Interviewer: The target is a DUF2147 domain-containing protein from Gammaproteobacteria: MLLLIPALAWADPADAIVGDWLVASGDAVIRIARNGDSYDGHIVWQLHDTYGPEDGPELDGKPVVDRHNSDPAQRSRTLDGLRLLWDLHYDPENQEWNGGRVYDADNGHTFSCQMWIIDADHLKLRGYFGISLIGGTSIWSRTRKIPP

The starting design is a 69-residue minibinder: MFNFYNPAMIEALRAFVEYAKESGEYSDDEVDEIESIADELIDEWEENGGYVDAGYLRYLEERLKRVLR

Where do they meet?

Designer: The binder's N-terminal loop lies across target strands bearing Val102, Phe111 and Trp140, while its three helices gather around a hydrophobic target loop carrying Phe129, Ile131 and Ile134. Every structure and outcome here is computed rather than measured. Each candidate is made from the best design so far, the template, and compared with it.

Interviewer: Does leucine in place of Phe2, with valine in place of Leu13, leave the binder's affinity intact?

Designer: No, predicted affinity drops. In the template, loop residue Phe2 rests against target Leu84, Val102, Asp104 and Trp140, and Leu13 in helix 1 meets target Ile134. Smaller side chains may fill these places less well, but the candidate cannot be placed reliably, and either edit could be responsible.

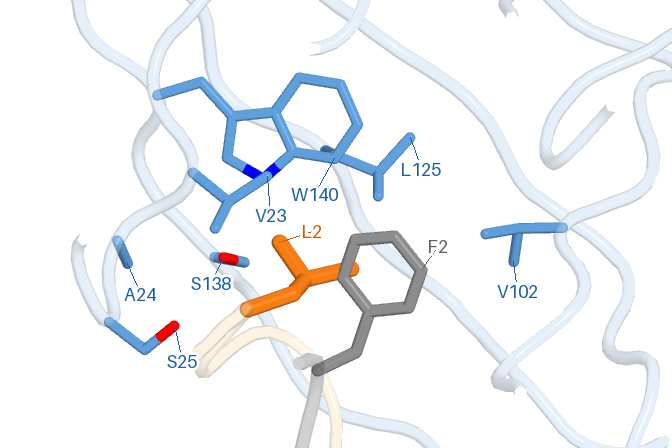
Leucine (orange) in place of Phe2 (gray), overlaid on the template's pose, near target Val23, Val102 and Trp140 (blue). These views use one predicted model apiece and draw its polar contacts as dashes; the discussion ignores those that don't recur across predictions.

Interviewer: Would alanine in place of Phe2 make the binder better?

Designer: Probably not; it looks far worse, with no dependable predicted pose. A methyl group presumably cannot cover the patch under the ring, which this template seems to need.

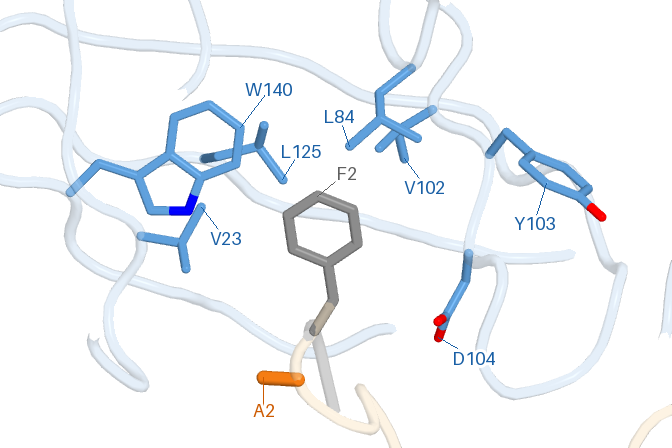
Alanine in place of Phe2, near target Leu84, Val102 and Trp140.

Interviewer: With asparagine in place of Phe4 and methionine in place of Leu41, does the binder hold on more tightly?

Designer: Seemingly not; its modelled grip loosens greatly, and its position becomes uncertain. Loop residue Phe4 normally nestles among target Val102, Phe111, Leu125 and Gly127, while Leu41 in helix 2 touches target Phe129. A polar amide probably suits that greasy hollow poorly, though the methionine may also contribute.

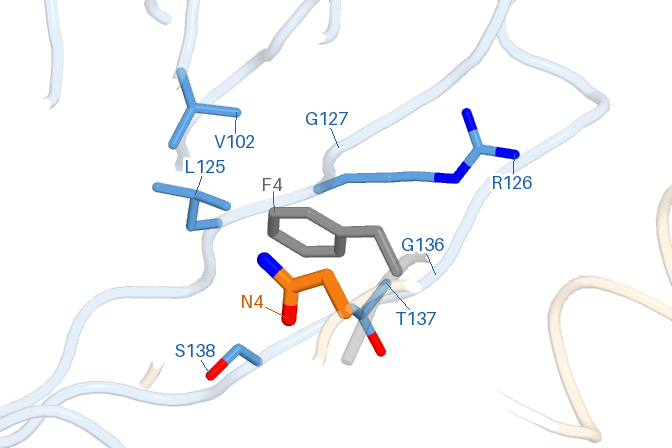
Asparagine in place of Phe4, near target Val102, Leu125 and Gly127.

Interviewer: Is phenylalanine in place of Leu57 predicted to improve on the template?

Designer: Yes, by a wide margin. This helix 3 position keeps its target partners, His109, Phe111 and Phe129, but a larger, flat ring plausibly fits those aromatic side chains better. Binder Ala54 also settles against target Ser70 and Gly108, and binder Lys65 gains a hydrogen bond to target Ser112. This becomes the template.

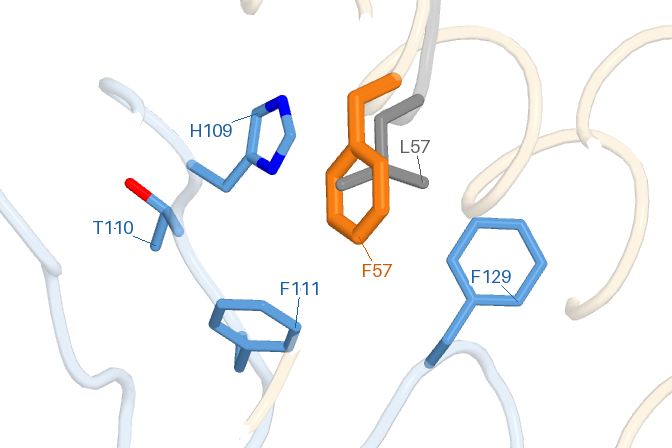
Phenylalanine in place of Leu57, near target His109, Phe111 and Phe129.

Interviewer: How does binding shift, if at all, with lysine in place of Leu41 and isoleucine in place of Phe57?

Designer: It shifts sharply downward in the prediction, leaving no trustworthy pose. Both replaced residues lean on target Phe129. Putting a charge beside that ring and removing its aromatic partner could each be costly.

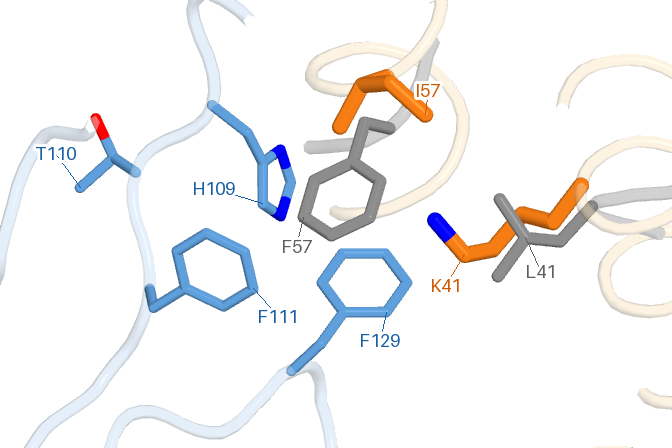
Isoleucine in place of Phe57 and lysine in place of Leu41, near target His109, Phe111 and Phe129.

Interviewer: Evaluate aspartate in place of Phe16 together with isoleucine in place of Leu41.

Designer: Computed affinity decreases greatly. Phe16 in helix 1 covers target Ile131, Leu133 and Ile134. Aspartate instead hydrogen-bonds to the target backbone at Ile131 and Ser132, while the new isoleucine only grazes target Phe129. Binder Phe4 and Met9 lose contacts too. The polar bonds apparently cannot repay the hydrophobic packing lost with this pair.

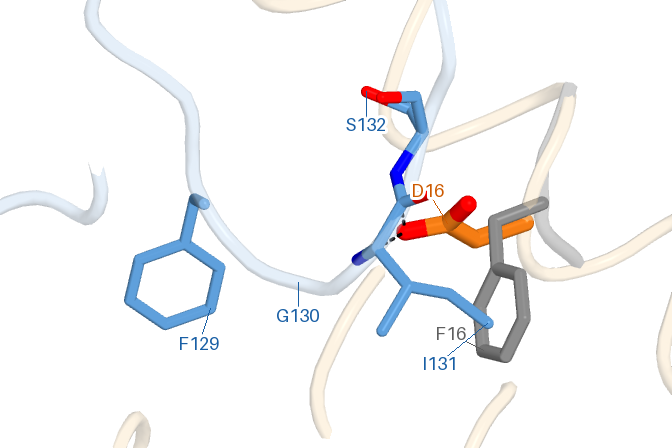
Aspartate in place of Phe16, with the template overlaid on the new pose, near target Ile131 and Ser132.

Interviewer: Does isoleucine in place of Lys65 leave affinity intact?

Designer: Yes, expected affinity is about the same. This helix 3 position still touches target Gly130. It gives up the hydrogen bond to target Ser112 but also sheds a positive charge near target Arg101, so the effects may cancel. The template keeps lysine.

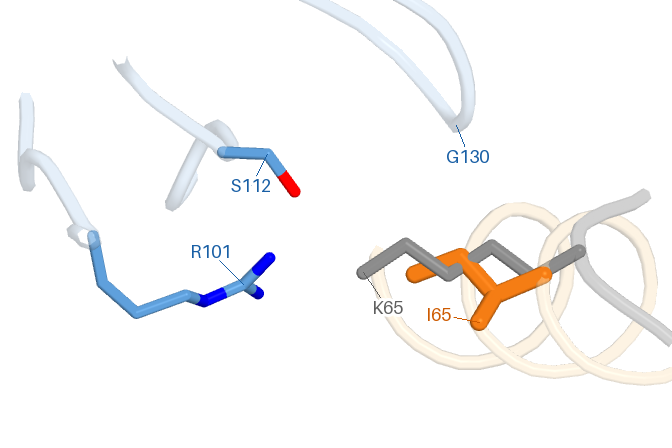
Isoleucine in place of Lys65, near target Arg101, Ser112 and Gly130.

Interviewer: Would alanine in place of Phe2 make the current template better?

Designer: Probably not; predicted binding looks unchanged. Alanine loses target Leu84 and Trp140 and merely brushes target Val102 and its neighbours. The same edit is very damaging in the starting design, so Phe57 seemingly provides enough support to make this ring dispensable. The edit is not carried forward.

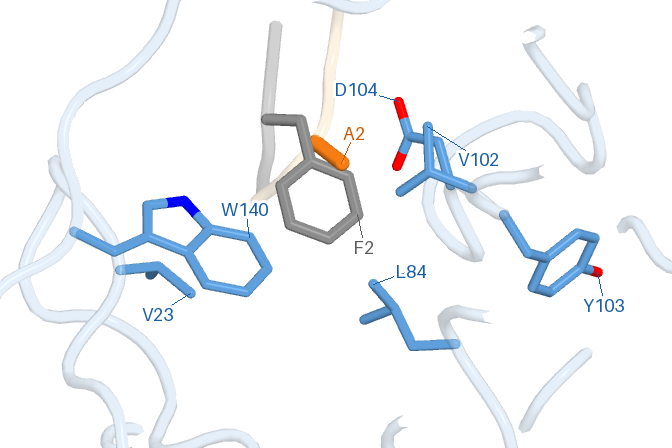
Alanine in place of Phe2, near target Val102, Tyr103 and Asp104.

Interviewer: Does the candidate with serine in place of Tyr51 hold on more tightly?

Designer: Seemingly not; its modelled grip stays similar. The tyrosine, in the loop before helix 3, touches target His68, whereas serine finds no lasting partner. That contact appears to matter little, and the template stays as it is.

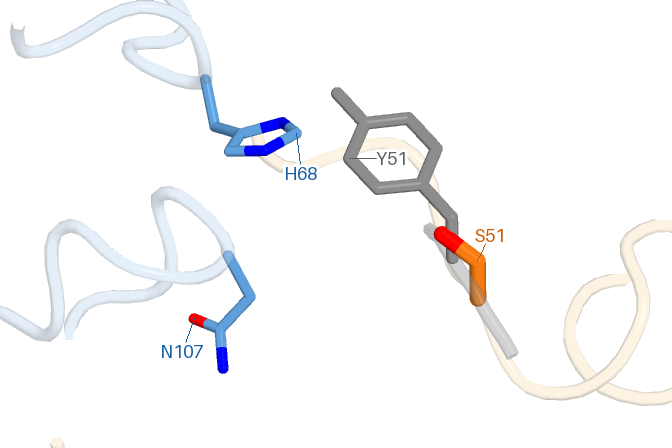
Serine in place of Tyr51, near target His68 and Asn107.

Interviewer: Is leucine in place of Ala54, with histidine in place of Arg58, a predicted improvement?

Designer: No, a large step backward. In helix 3, Ala54 fits against target Ser70 and Gly108, and leucine retains only the serine contact. Position 58 hardly reaches the target with either residue, and binder Lys65 loses its bond to target Ser112. Leucine may be too bulky for this close approach, but neither edit is isolated.

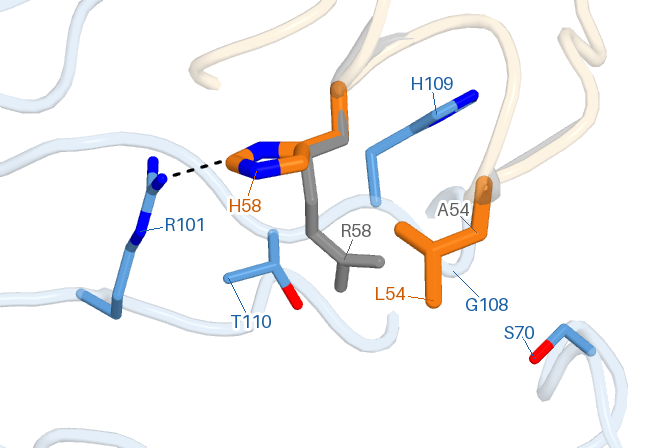
Leucine in place of Ala54 and histidine in place of Arg58, with the template overlaid on the new pose, near target Ser70, Arg101 and Gly108.

Interviewer: How does binding shift with leucine in place of Phe16?

Designer: It doesn't shift appreciably in the prediction. Leucine keeps target Ile134 while releasing target Ile131 and Leu133. Nearby, binder Ala12 reaches target Ile134 and binder Met9 reaches target Phe129, perhaps compensating. A smaller hydrophobic residue seems adequate, though the template retains Phe16.

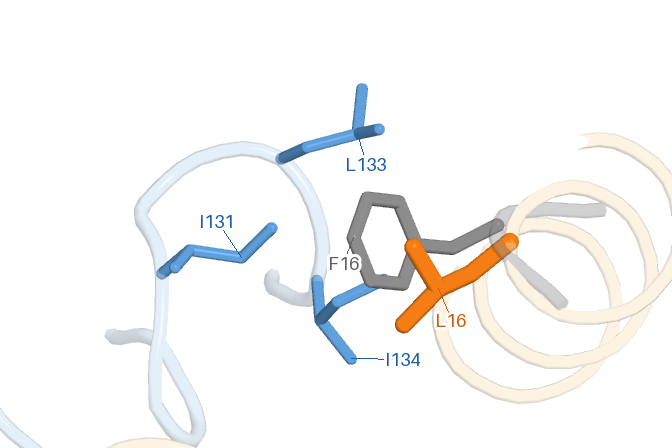
Leucine in place of Phe16, near target Ile131, Leu133 and Ile134.

Interviewer: Evaluate the effect of valine in place of Phe57.

Designer: Predicted affinity decreases steeply, and no reliable pose emerges. Short, branched valine probably cannot span target His109, Phe111 and Phe129. Since phenylalanine also beats leucine here, being hydrophobic seems to be only part of the requirement.

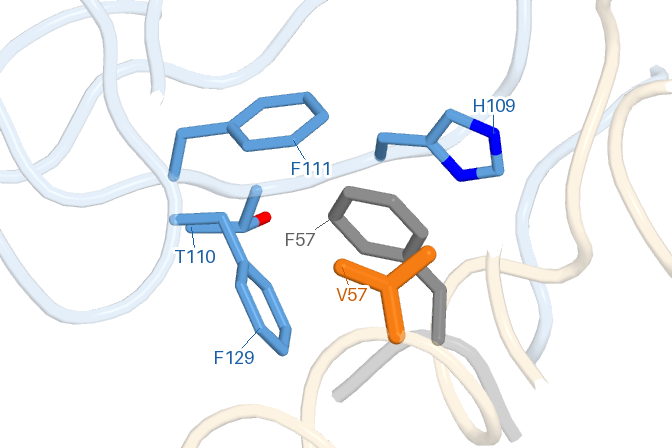
Valine in place of Phe57, near target His109, Phe111 and Phe129.

Interviewer: Does leucine in place of Tyr5 leave affinity intact?

Designer: Computed affinity actually increases. Either side chain at this loop position lies against target His109 and Phe111, so those contacts don't explain the gain. Binder Met9 now reaches target Phe129, hinting that the smaller residue lets its neighbours settle closer. Leu5 joins the template.

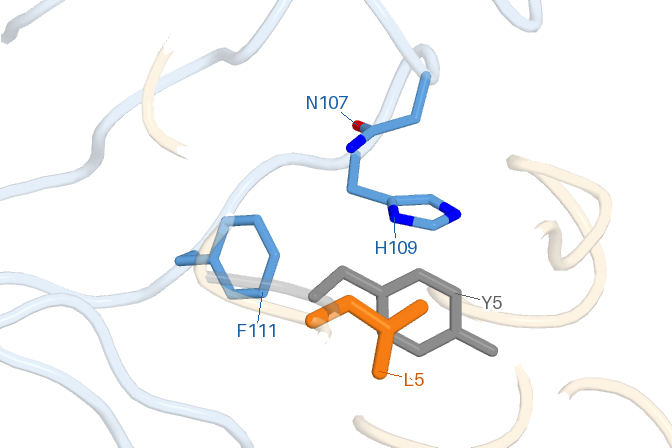
Leucine in place of Tyr5, near target Asn107, His109 and Phe111.

Interviewer: Would tyrosine in place of Trp45 and glutamate in place of Arg58 make the binder better?

Designer: Probably, yes; predicted binding improves, and both are carried forward. Position 45 in helix 2 has no stable target contact either way. Arg58 hydrogen-bonds to target Ser70 in the outgoing template, whereas glutamate only skims it, so the contacts offer no explanation. A negative charge might suit the area around target Arg101, but neither edit can be credited alone.

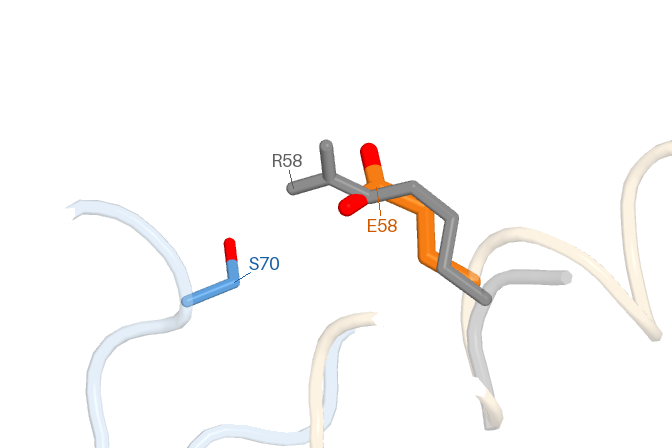
Glutamate in place of Arg58, near target Ser70.

Interviewer: With proline in place of Phe2 and glutamate in place of Ala8, does the binder hold on more tightly?

Designer: Seemingly yes; its modelled grip tightens, and this becomes the template. Proline gives up target Val23, Trp140 and a backbone hydrogen bond to target Asp104, but sits against target Leu84, Val102, Tyr103 and Asp104. Binder Met1 shifts onto target Ile43 and makes a backbone hydrogen bond to target Asp27. Glu8 in helix 1 just reaches target Gly135 and Gly136, where alanine has no steady contact. Proline may stiffen the loop usefully, although this pair cannot establish that.

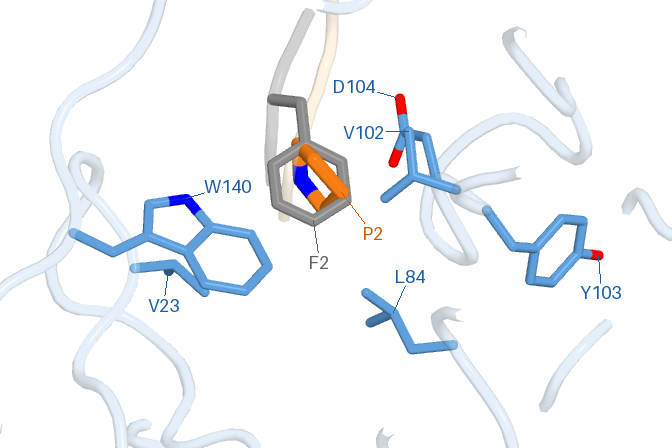
Proline in place of Phe2, near target Leu84, Val102, Tyr103 and Asp104.

Interviewer: Is phenylalanine in place of Pro2, with proline in place of Met9, predicted to be an improvement?

Designer: No, a long step backward. Phenylalanine regains target Val23 and Trp140. However, Met9 in helix 1 spans target Phe111, Tyr128, Phe129 and Ile134, while proline reaches only target Ile134 and Gly135. Lacking a backbone amide hydrogen, proline could also disturb the helix.

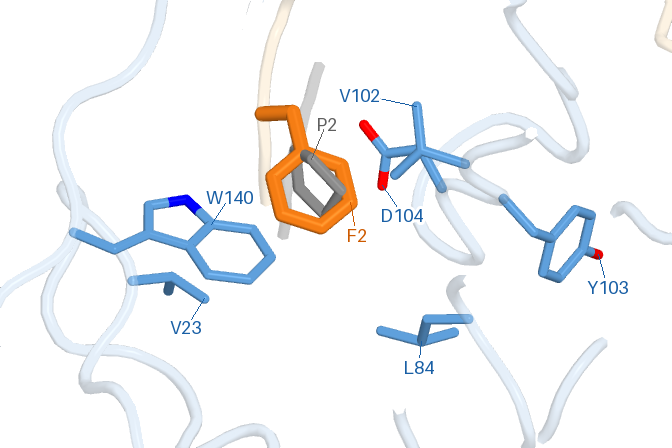
Phenylalanine in place of Pro2, near target Val23, Val102 and Trp140.

Interviewer: How does binding shift with only phenylalanine in place of Pro2?

Designer: Predicted binding shifts downward, so Pro2 stays. The ring's contacts return, but binder Met1 leaves target Asp27 and Ile43 for target Ala28 and Leu84. This isolates a benefit from Pro2 in this template, perhaps through loop shape. The milder loss also suggests that proline at position 9 does harm of its own.

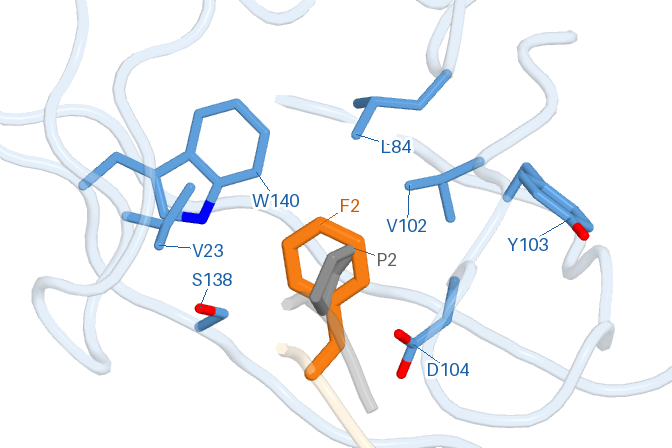
Phenylalanine in place of Pro2, near target Leu84, Asp104 and Trp140.

Interviewer: Which design comes out best overall?

Designer: The one carrying Pro2, Leu5, Glu8, Tyr45, Phe57 and Glu58. It has a confidently modelled interface and is predicted to bind far better than the starting design. Its sequence is: MPNFLNPEMIEALRAFVEYAKESGEYSDDEVDEIESIADELIDEYEENGGYVDAGYFEYLEERLKRVLR

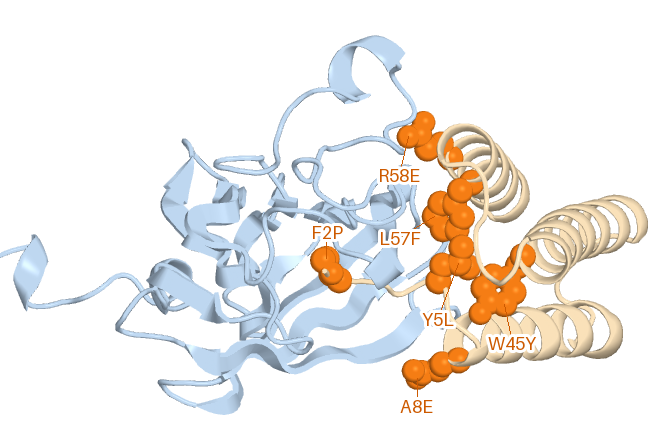
The final complex, with the target pale blue, the binder pale orange and side chains that differ from the start as orange spheres.

Interviewer: What does this target want from a binder?

Designer: Above all, the predictions favor phenylalanine at binder position 57, against target His109, Phe111 and Phe129. Around it they favor hydrophobic cover, with binder Phe4 on the strands and binder Met9, Leu13, Leu41 and either phenylalanine or leucine at 16 around the target's Phe129 loop. The evidence for positions 4, 13 and 41 comes only from paired edits.

In the binder's N-terminal loop, they prefer proline at 2 and leucine at 5 to the original aromatics. Alanine at 54 and glutamate at 58 look suitable, again from paired edits, while positions 51 and 65 tolerate the replacements tried. Binder Glu61 keeps a salt bridge to target Arg101, though its importance is untested.

The predictions argue against valine at 57 and proline at 9 and, less certainly, against a polar residue at 4, bulk at 54, and charges at 16 or 41, which face the target's hydrophobic loop.